# Side-chain changes in a minibinder against ribosomal protein bS6

The target was the bacterial small ribosomal subunit protein bS6.

Target sequence: MGRTPSRKERRDVRRYEGLFILNTAGREEGIKEAIDRITAEITQAGGRVETIQKMDRRSFARVANKKVTSGFYVNFIFEAPPEALAQLRNRFALNEEIFRVMFTLAPPVKAAA

Starting binder sequence: SSEEIKRRMRELLRELKRLSDAKFTRQVISKHEEYLEIVKDDPEPDRVMLEQAYGFLKFFYDDVKAEEEAAQ

Computed backbone of the complex, before any changes:
């Protein structure tokens, strides 16, 4: 089983999904800015964004905070070293544009067949 | 325990399916179901990841339930 020399520099990366609820106060321009910032954070942590899936805006039926009445759901599919997740969780917890985020394992890529 | 969290998530997902058949809700359900399938036989999954998934799902469930009750 041969491996190319470029592979011996490769760290173990895993494929993840991150489902974000963005708090942009209803501004569409804020959504793009938040997506760009999340992408930059993933890249800075040693990851690579594969796909960004903008889902939809949802008004919250249960408003716990008067300033947060809706959120925009965005799913990121990305690769990163597993240790990067803790770094990303810490950075995103301080980001006021992110109301909630969950990271999960991404399903296997079937297109490789 | 991890198995208890998985069980609670499955219960919330069943309730969500009963509460709403909206396309957006089905997408959120599907994402959690895919994750649960990946970890179903893992006795020690990443606990932070599992707990975040549960917390997200609980938030989403509470919001959908409140929305359905307001529509009555």
């Amino acid at each position: 089983m041969g491996r190319t020399p470029s592979r011996k520099e490769r760290r173990d990366v895993r494929r993840y999904e991150g489902l974000f609820i963005l708090n942009t106060a209803g501004r569409e321009e804020g959504i793009k800015e938040a997506i760009d910032r999340i992408t930059a954070e993933i890249t800075q942590a040693g990851g690579r964004v594969e796909t960004i899936q903008k889902m939809d805006r949802r008004s919250f039926a249960r408003v716990a905070n008067k300033k947060v009445t809706s959120g925009f759901y965005v799913n990121f599919i990305f690769e990163a070293p597993p240790e990067a997740l803790a770094q990303l969780r810490n950075r995103f917890a301080l980001n006021e544009e992110i109301f909630r985020v969950m990271f999960t394992l991404a399903p296997p890529v079937k297109a490789a067949a | 325990s991890s198995e208890e969290i998985k069980r609670r998530m499955r219960e919330l997902l069943r309730e969500l399916k009963r509460l709403s058949d909206a396309k957006f809700t089905r997408q959120v359900i599907s994402k959690h179901e895919e994750y649960l399938e990946i970890v179903k036989d893992d006795p020690e999954p990443d606990r932070v990841m599992l707990e975040q998934a549960y917390g997200f799902l609980k938030f989403f469930y509470d919001d959908v339930k409140a929305e359905e009750e307001a529509a009555q």

None of these binders was made or assayed, and all structures and effects on binding are predictions.

## Design 1: position 68

The first design carried valine in place of Glu68, a residue in the binder's third helix with no steady target contact. Predicted affinity was higher than for the starting binder, and this design became the reference, the basis for further changes and comparisons. Val68 made no lasting contact either, so the contacts did not explain the gain.

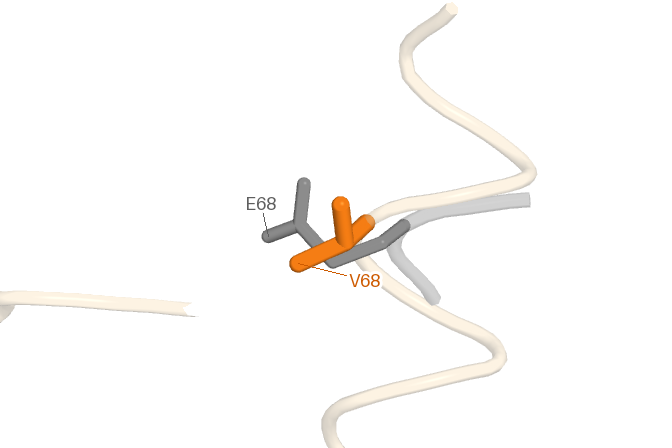
Valine (orange) in place of Glu68 (gray), with no target residue (blue in these close-ups) near enough to be drawn. These views use one predicted model apiece and draw its polar contacts as dashes; the description keeps to bonds found in a majority of the models.

## Design 2: position 31

Isoleucine was put in place of Lys31, in the second helix. The lysine had formed a salt bridge with target Glu17 and lain against Leu19 and Asn75. The change was predicted to stabilize the complex and joined the reference. Ile31 gave up the salt bridge but kept the other contacts. A nonpolar side chain probably suited the strand surface around target Leu19 better than a charged one, which is costly to withdraw from water.

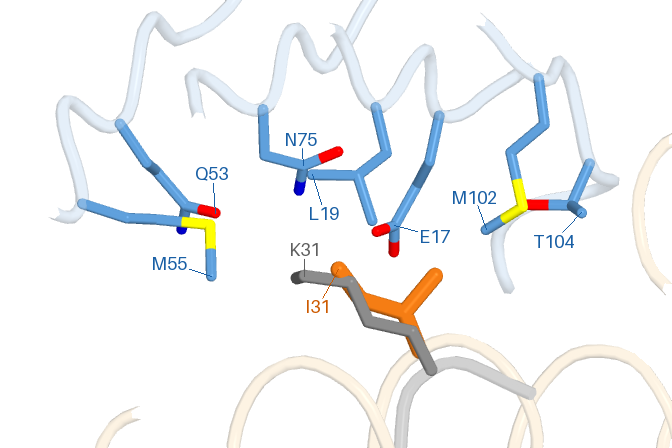
Isoleucine in place of Lys31, with target residues including Glu17, Leu19 and Asn75.

## Design 3: positions 24 and 59

This design combined leucine in place of Phe24 with tryptophan in place of Phe59. Phe24, in the second helix, had touched target Met55, Asp56, Arg58 and Tyr73; Phe59, in the third, had touched target Ile21, Phe60, Phe99 and Arg100. The modelled interaction got stronger, and both changes were carried forward.

Leu24 lost only Asp56, and Trp59 kept the same partners. Binder Val28 now reached target Tyr73, and binder Asp62 formed a salt bridge with target Arg62, while binder Gln52 and Phe56 lost target Met102 and Tyr73, respectively. The helices may have settled more favorably, but neither change could be credited from this design alone.

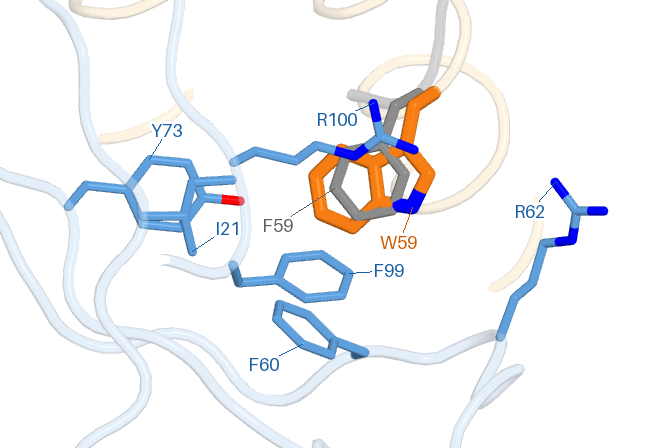
Tryptophan in place of Phe59, with target Ile21, Phe60, Arg62, Tyr73, Phe99 and Arg100.

## Design 4: positions 34 and 62

Serine in place of Glu34 was paired with glutamate in place of Asp62. Glu34 had sat near the like charge of target Glu17, and Asp62 had been ion-paired with target Arg62. Predicted affinity was about the same, and the reference stood. Ser34 only grazed target Pro107, while Glu62 touched Arg62 without the salt bridge. Relief of a repulsion may have offset the loss of an attraction, or neither mattered much.

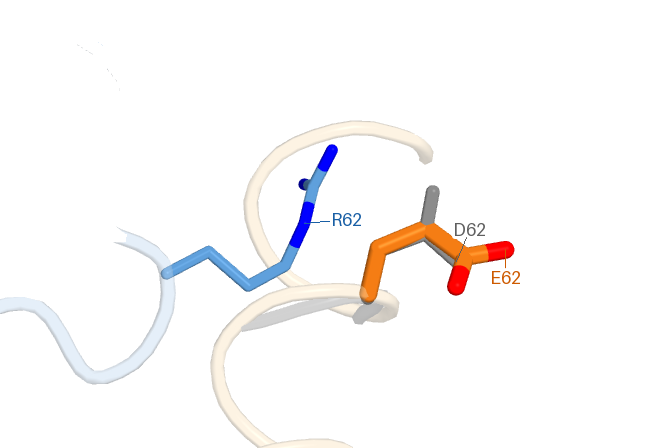
Glutamate in place of Asp62, beside target Arg62.

## Design 5: position 56

Leucine went in place of Phe56, whose ring had rested on target Leu19, Ile21, Arg100 and Met102. The modelled interaction held steady, and the change was not kept. Leu56 reached only Leu19 and Met102, suggesting that nonpolar cover of those residues was enough here.

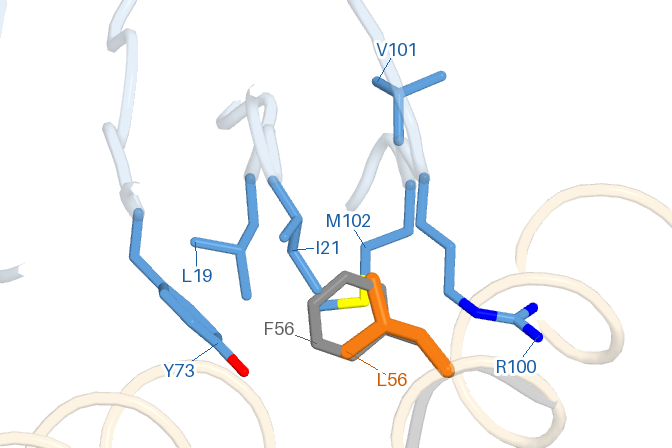
Leucine in place of Phe56, with target residues including Leu19, Ile21, Arg100 and Met102.

## Design 6: position 59

Here the binder had glutamate in place of Trp59, which had lain against target Ile21, Phe60, Phe99 and Arg100. The change was predicted neither to stabilize nor to destabilize the complex appreciably, so tryptophan stayed. Glu59 retained only Arg100, while binder Glu34 gained target Pro107 and binder Phe56 regained target Tyr73. Either the large ring contributed less than its contacts implied, or these gains compensated.

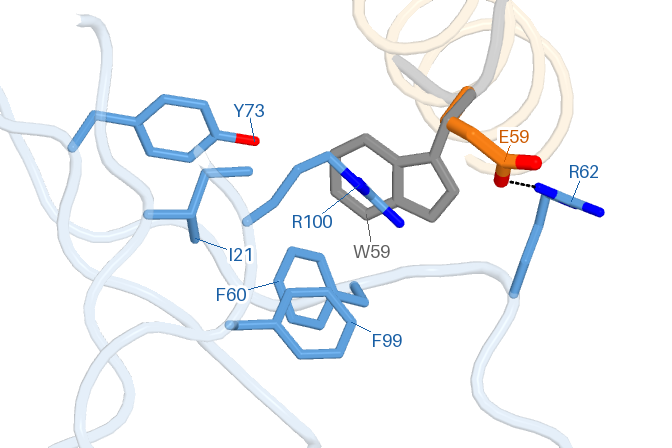
Glutamate in place of Trp59, with target residues including Ile21, Phe60, Phe99 and Arg100.

## Design 7: positions 38 and 59

Phenylalanine in place of Ile38 came with isoleucine in place of Trp59. Ile38 had touched target Leu105, Ala106 and Pro107, and Trp59 the patch around target Phe60 and Phe99. Predicted affinity was lower, and both changes were dropped.

Phe38 added target Pro108 to the old contacts, Ile59 merely brushed target Arg100, and binder Asp62 lost its packing against target Arg62. Glutamate at 59 had shed much the same contacts without penalty, so their loss alone was an unlikely cause. The bulk at 38 or the β-branched residue at 59 may have fitted poorly.

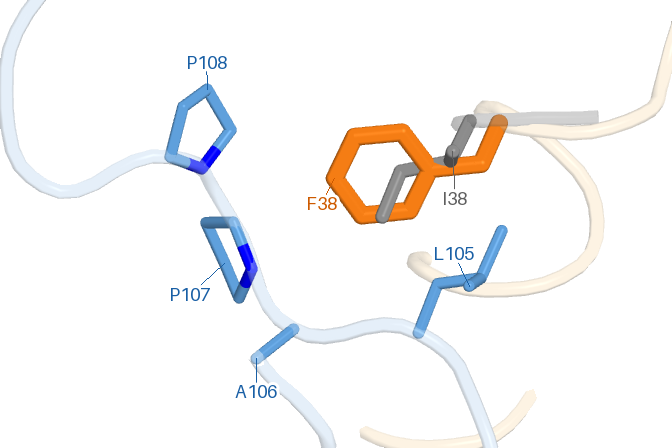
Phenylalanine in place of Ile38, with target Leu105, Ala106, Pro107 and Pro108.

## Design 8: position 24

Isoleucine was tried in place of Leu24, a neighbor of target Met55, Arg58 and Tyr73. With predicted affinity essentially unchanged, the reference kept leucine. Ile24 traded Met55 for target Asp56, and binder Phe60 gained target Arg58. The site appeared to accept either branching pattern.

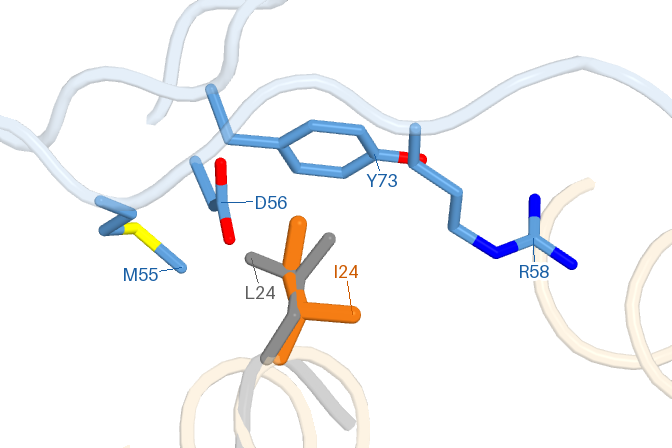
Isoleucine in place of Leu24, with target Met55, Asp56, Arg58 and Tyr73.

## Design 9: position 53

This design put tryptophan in place of Ala53, a third-helix residue in only light contact with target Met102 and Thr104. The change was predicted to destabilize the complex greatly and was discarded.

Trp53 pressed against target Met102, Phe103 and Thr104 and hydrogen-bonded to the Phe103 backbone. However, binder His32, Val48 and Met49 lost target Met102, Arg89 and Leu105, respectively. The indole probably acted as a wedge where alanine had let the helix lie close to the target strand.

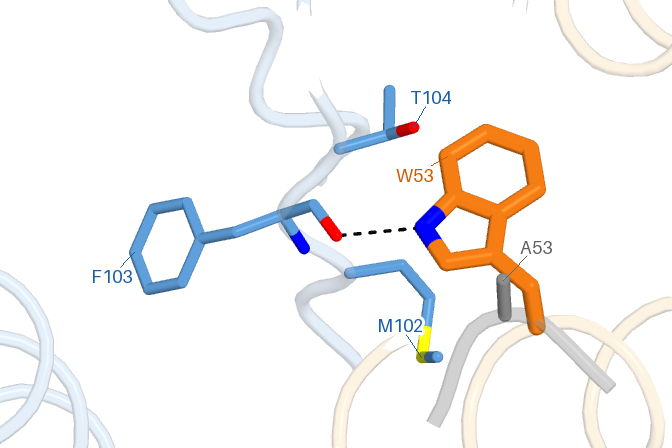
Tryptophan in place of Ala53, with target Met102, Phe103 and Thr104.

## Design 10: positions 31 and 63

Leucine in place of Ile31 accompanied glutamate in place of Asp63. Ile31 had touched target Leu19 and Asn75. Asp63 had formed a salt bridge with target Arg58, rested on that chain's Phe60 and Ala61, and hydrogen-bonded to its loop backbone at Ala61 and Arg62. The modelled interaction was about as strong as before, and neither change was adopted.

Leu31 touched target Glu17, Leu19, Met102 and Thr104. Glu63 kept the aspartate's contacts and added a salt bridge with Arg62. Both changes preserved the side chain's chemical character, which probably counted for more than the added contacts.

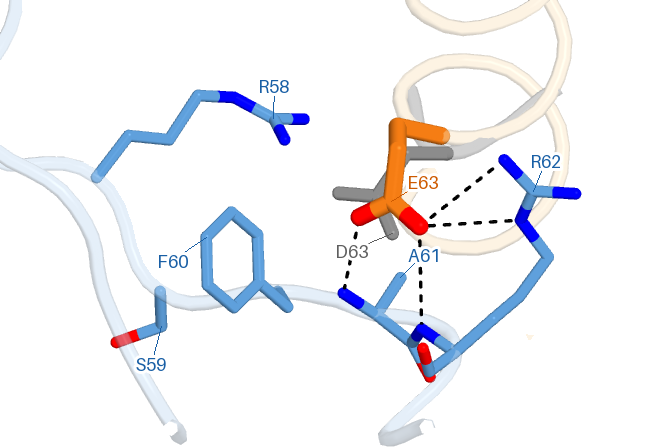
Glutamate in place of Asp63, with target Arg58, Ser59, Phe60, Ala61 and Arg62.

## Design 11: positions 30 and 59

The changes were asparagine in place of Ser30, which had no persistent target contact, and phenylalanine in place of Trp59, which had touched target Ile21, Phe60, Phe99 and Arg100. Predicted affinity stayed level, leaving the reference as it was. Asn30 found no partner, and Phe59 covered the same patch as tryptophan. This hinted that Leu24 had mattered more in design 3, although it was never introduced alone.

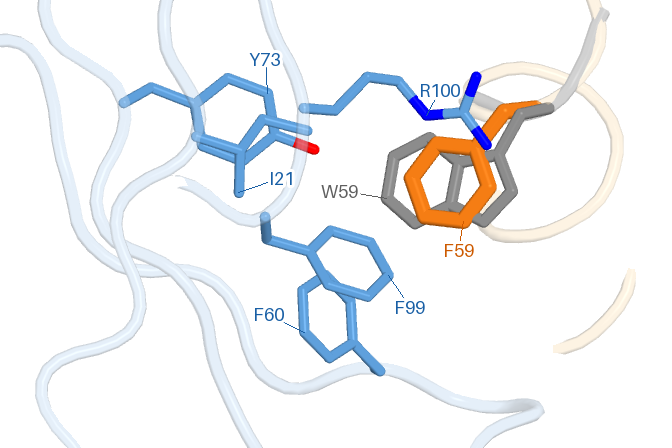
Phenylalanine in place of Trp59, with target Ile21, Phe60, Tyr73, Phe99 and Arg100.

## Design 12: position 28

Isoleucine stood in place of Val28, which had leaned on target Tyr73. The predicted stability of the complex hardly moved, and valine was retained. Ile28 also reached target Leu19, but binder Ile31 lost target Asn75, so the extra carbon may simply have redistributed the packing.

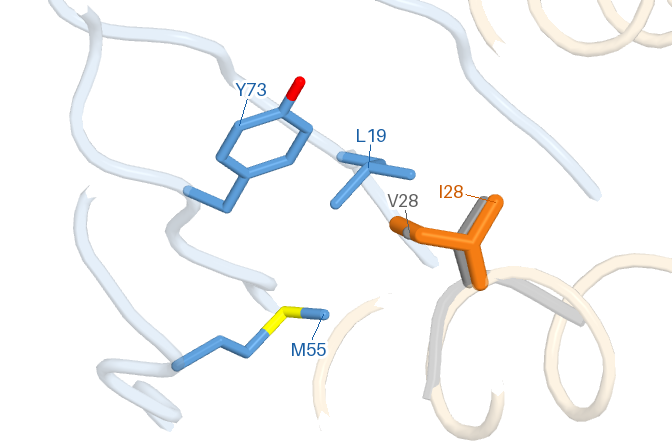
Isoleucine in place of Val28, with target Leu19, Met55 and Tyr73.

## Design 13: positions 24 and 67

Isoleucine in place of Leu24 returned, now with glutamine in place of Glu67. Leu24 had touched target Met55, Arg58 and Tyr73, and Glu67 had formed a salt bridge with that arginine. No clear difference in predicted affinity followed, and the reference remained. Ile24 behaved as in design 8, and Gln67 hydrogen-bonded to Arg58. A neutral partner may have sufficed because binder Asp63 still supplied a countercharge.

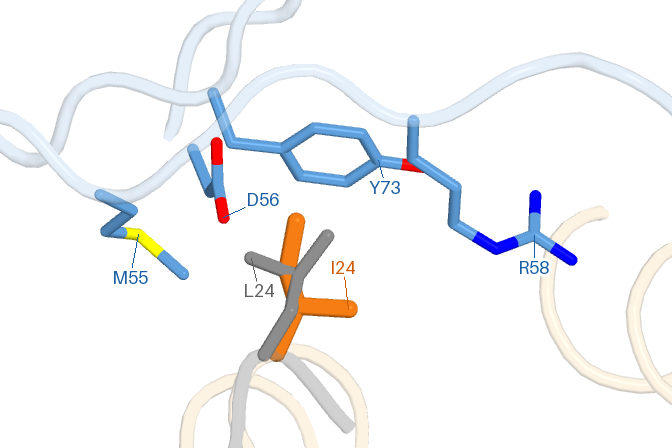
Isoleucine in place of Leu24, near target Met55, Asp56, Arg58 and Tyr73.

## Design 14: position 35

Glycine was put in place of Tyr35, which had lain across target Thr104 and Leu105. The modelled interaction was little altered, and the change was not carried forward. Gly35 scarcely reached those residues, and binder Met49 lost Leu105. Meanwhile, binder Val28 gained target Leu19, and binder Gln52 gained target Met102 and a hydrogen bond to the target backbone at Val101. These adjustments may have made up for the missing ring.

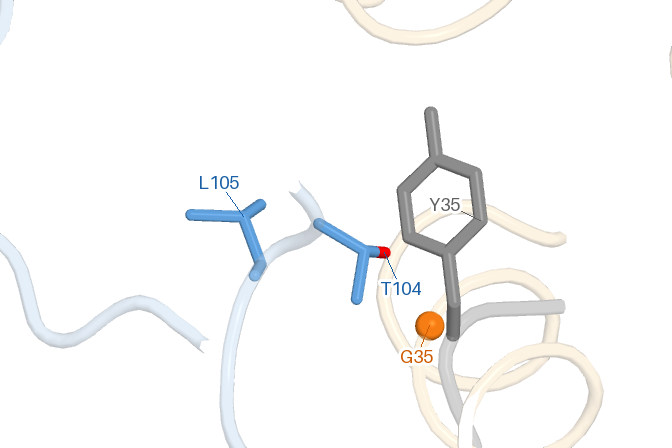
Glycine in place of Tyr35, with target Thr104 and Leu105.

## Design 15: positions 38 and 66

Methionine in place of Ile38 was combined with glutamine in place of Ala66. Ile38 had touched target Leu105, Ala106 and Pro107, and Ala66 had touched target Arg62. Predicted affinity was far lower, and the reference was kept. The binder could not be placed reliably on the target, so no new contacts could explain the loss or assign it to either change.

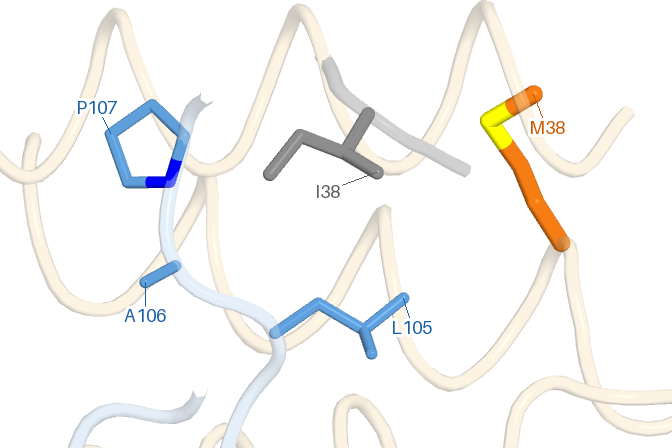
Methionine in place of Ile38, with the variant laid onto the reference pose beside target Leu105, Ala106 and Pro107.

## Design 16: position 31

Valine went in place of Ile31, which had rested on target Leu19 and Asn75. The modelled interaction got much weaker, and isoleucine stayed. The binder shifted on the target, and Val31 had no steady contact. Lysine, isoleucine and leucine had all reached Leu19; valine was probably too short to help seat the helix there.

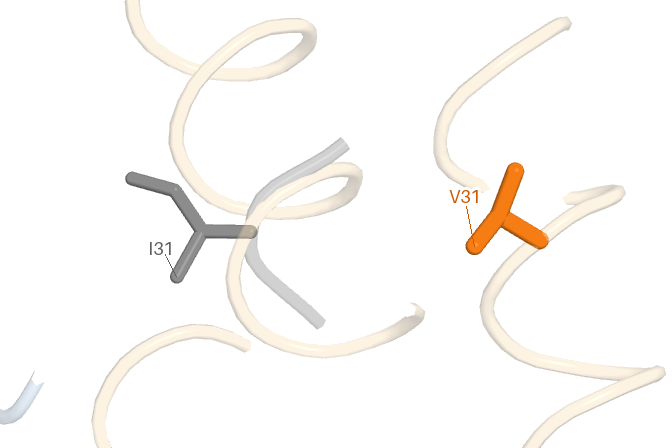
Valine in place of Ile31, with the reference binder laid onto the new pose and no target residue near enough to be drawn.

## What the predictions favored

Design 3 was the best overall, with a predicted affinity far higher than that of the starting binder. It carried leucine in place of Phe24, isoleucine in place of Lys31, tryptophan in place of Phe59 and valine in place of Glu68.

Final binder sequence: SSEEIKRRMRELLRELKRLSDAKLTRQVISIHEEYLEIVKDDPEPDRVMLEQAYGFLKWFYDDVKAEVEAAQ

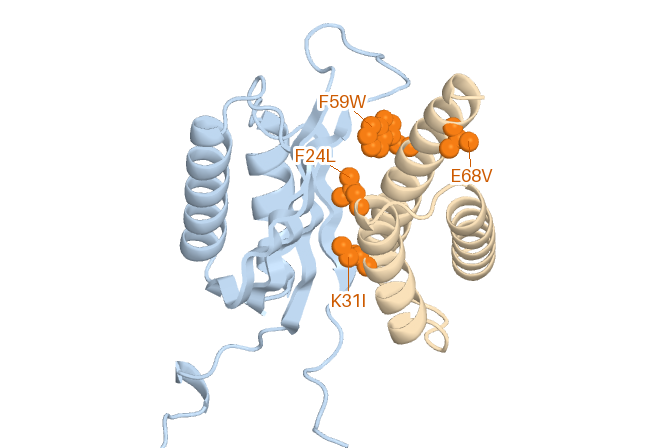
The final complex, with the target in pale blue, the binder in pale orange and the side chains that differ from the start as orange spheres.

The predictions favored two helices presenting a largely nonpolar face to the target's strands. The clearest preference was at binder position 31, for an aliphatic side chain long enough to reach target Leu19: isoleucine or, apparently, leucine. Around it, the binder accepted leucine or isoleucine at 24, valine or isoleucine at 28, and phenylalanine or leucine at 56. Target Arg58 and the adjoining loop were met by an acidic residue at binder position 63, with glutamate or glutamine at 67. The binder's rings at 35 and 59 were individually dispensable, while valine was favored over glutamate at 68 for reasons the contacts did not show.

The predictions argued against lysine or valine at binder position 31, and against bulk at 53, where alanine seemed to allow a close approach. They also favored leaving Ile38 alone, though less certainly, because each unfavorable replacement came with a second change, at 59 or 66, that could have been responsible.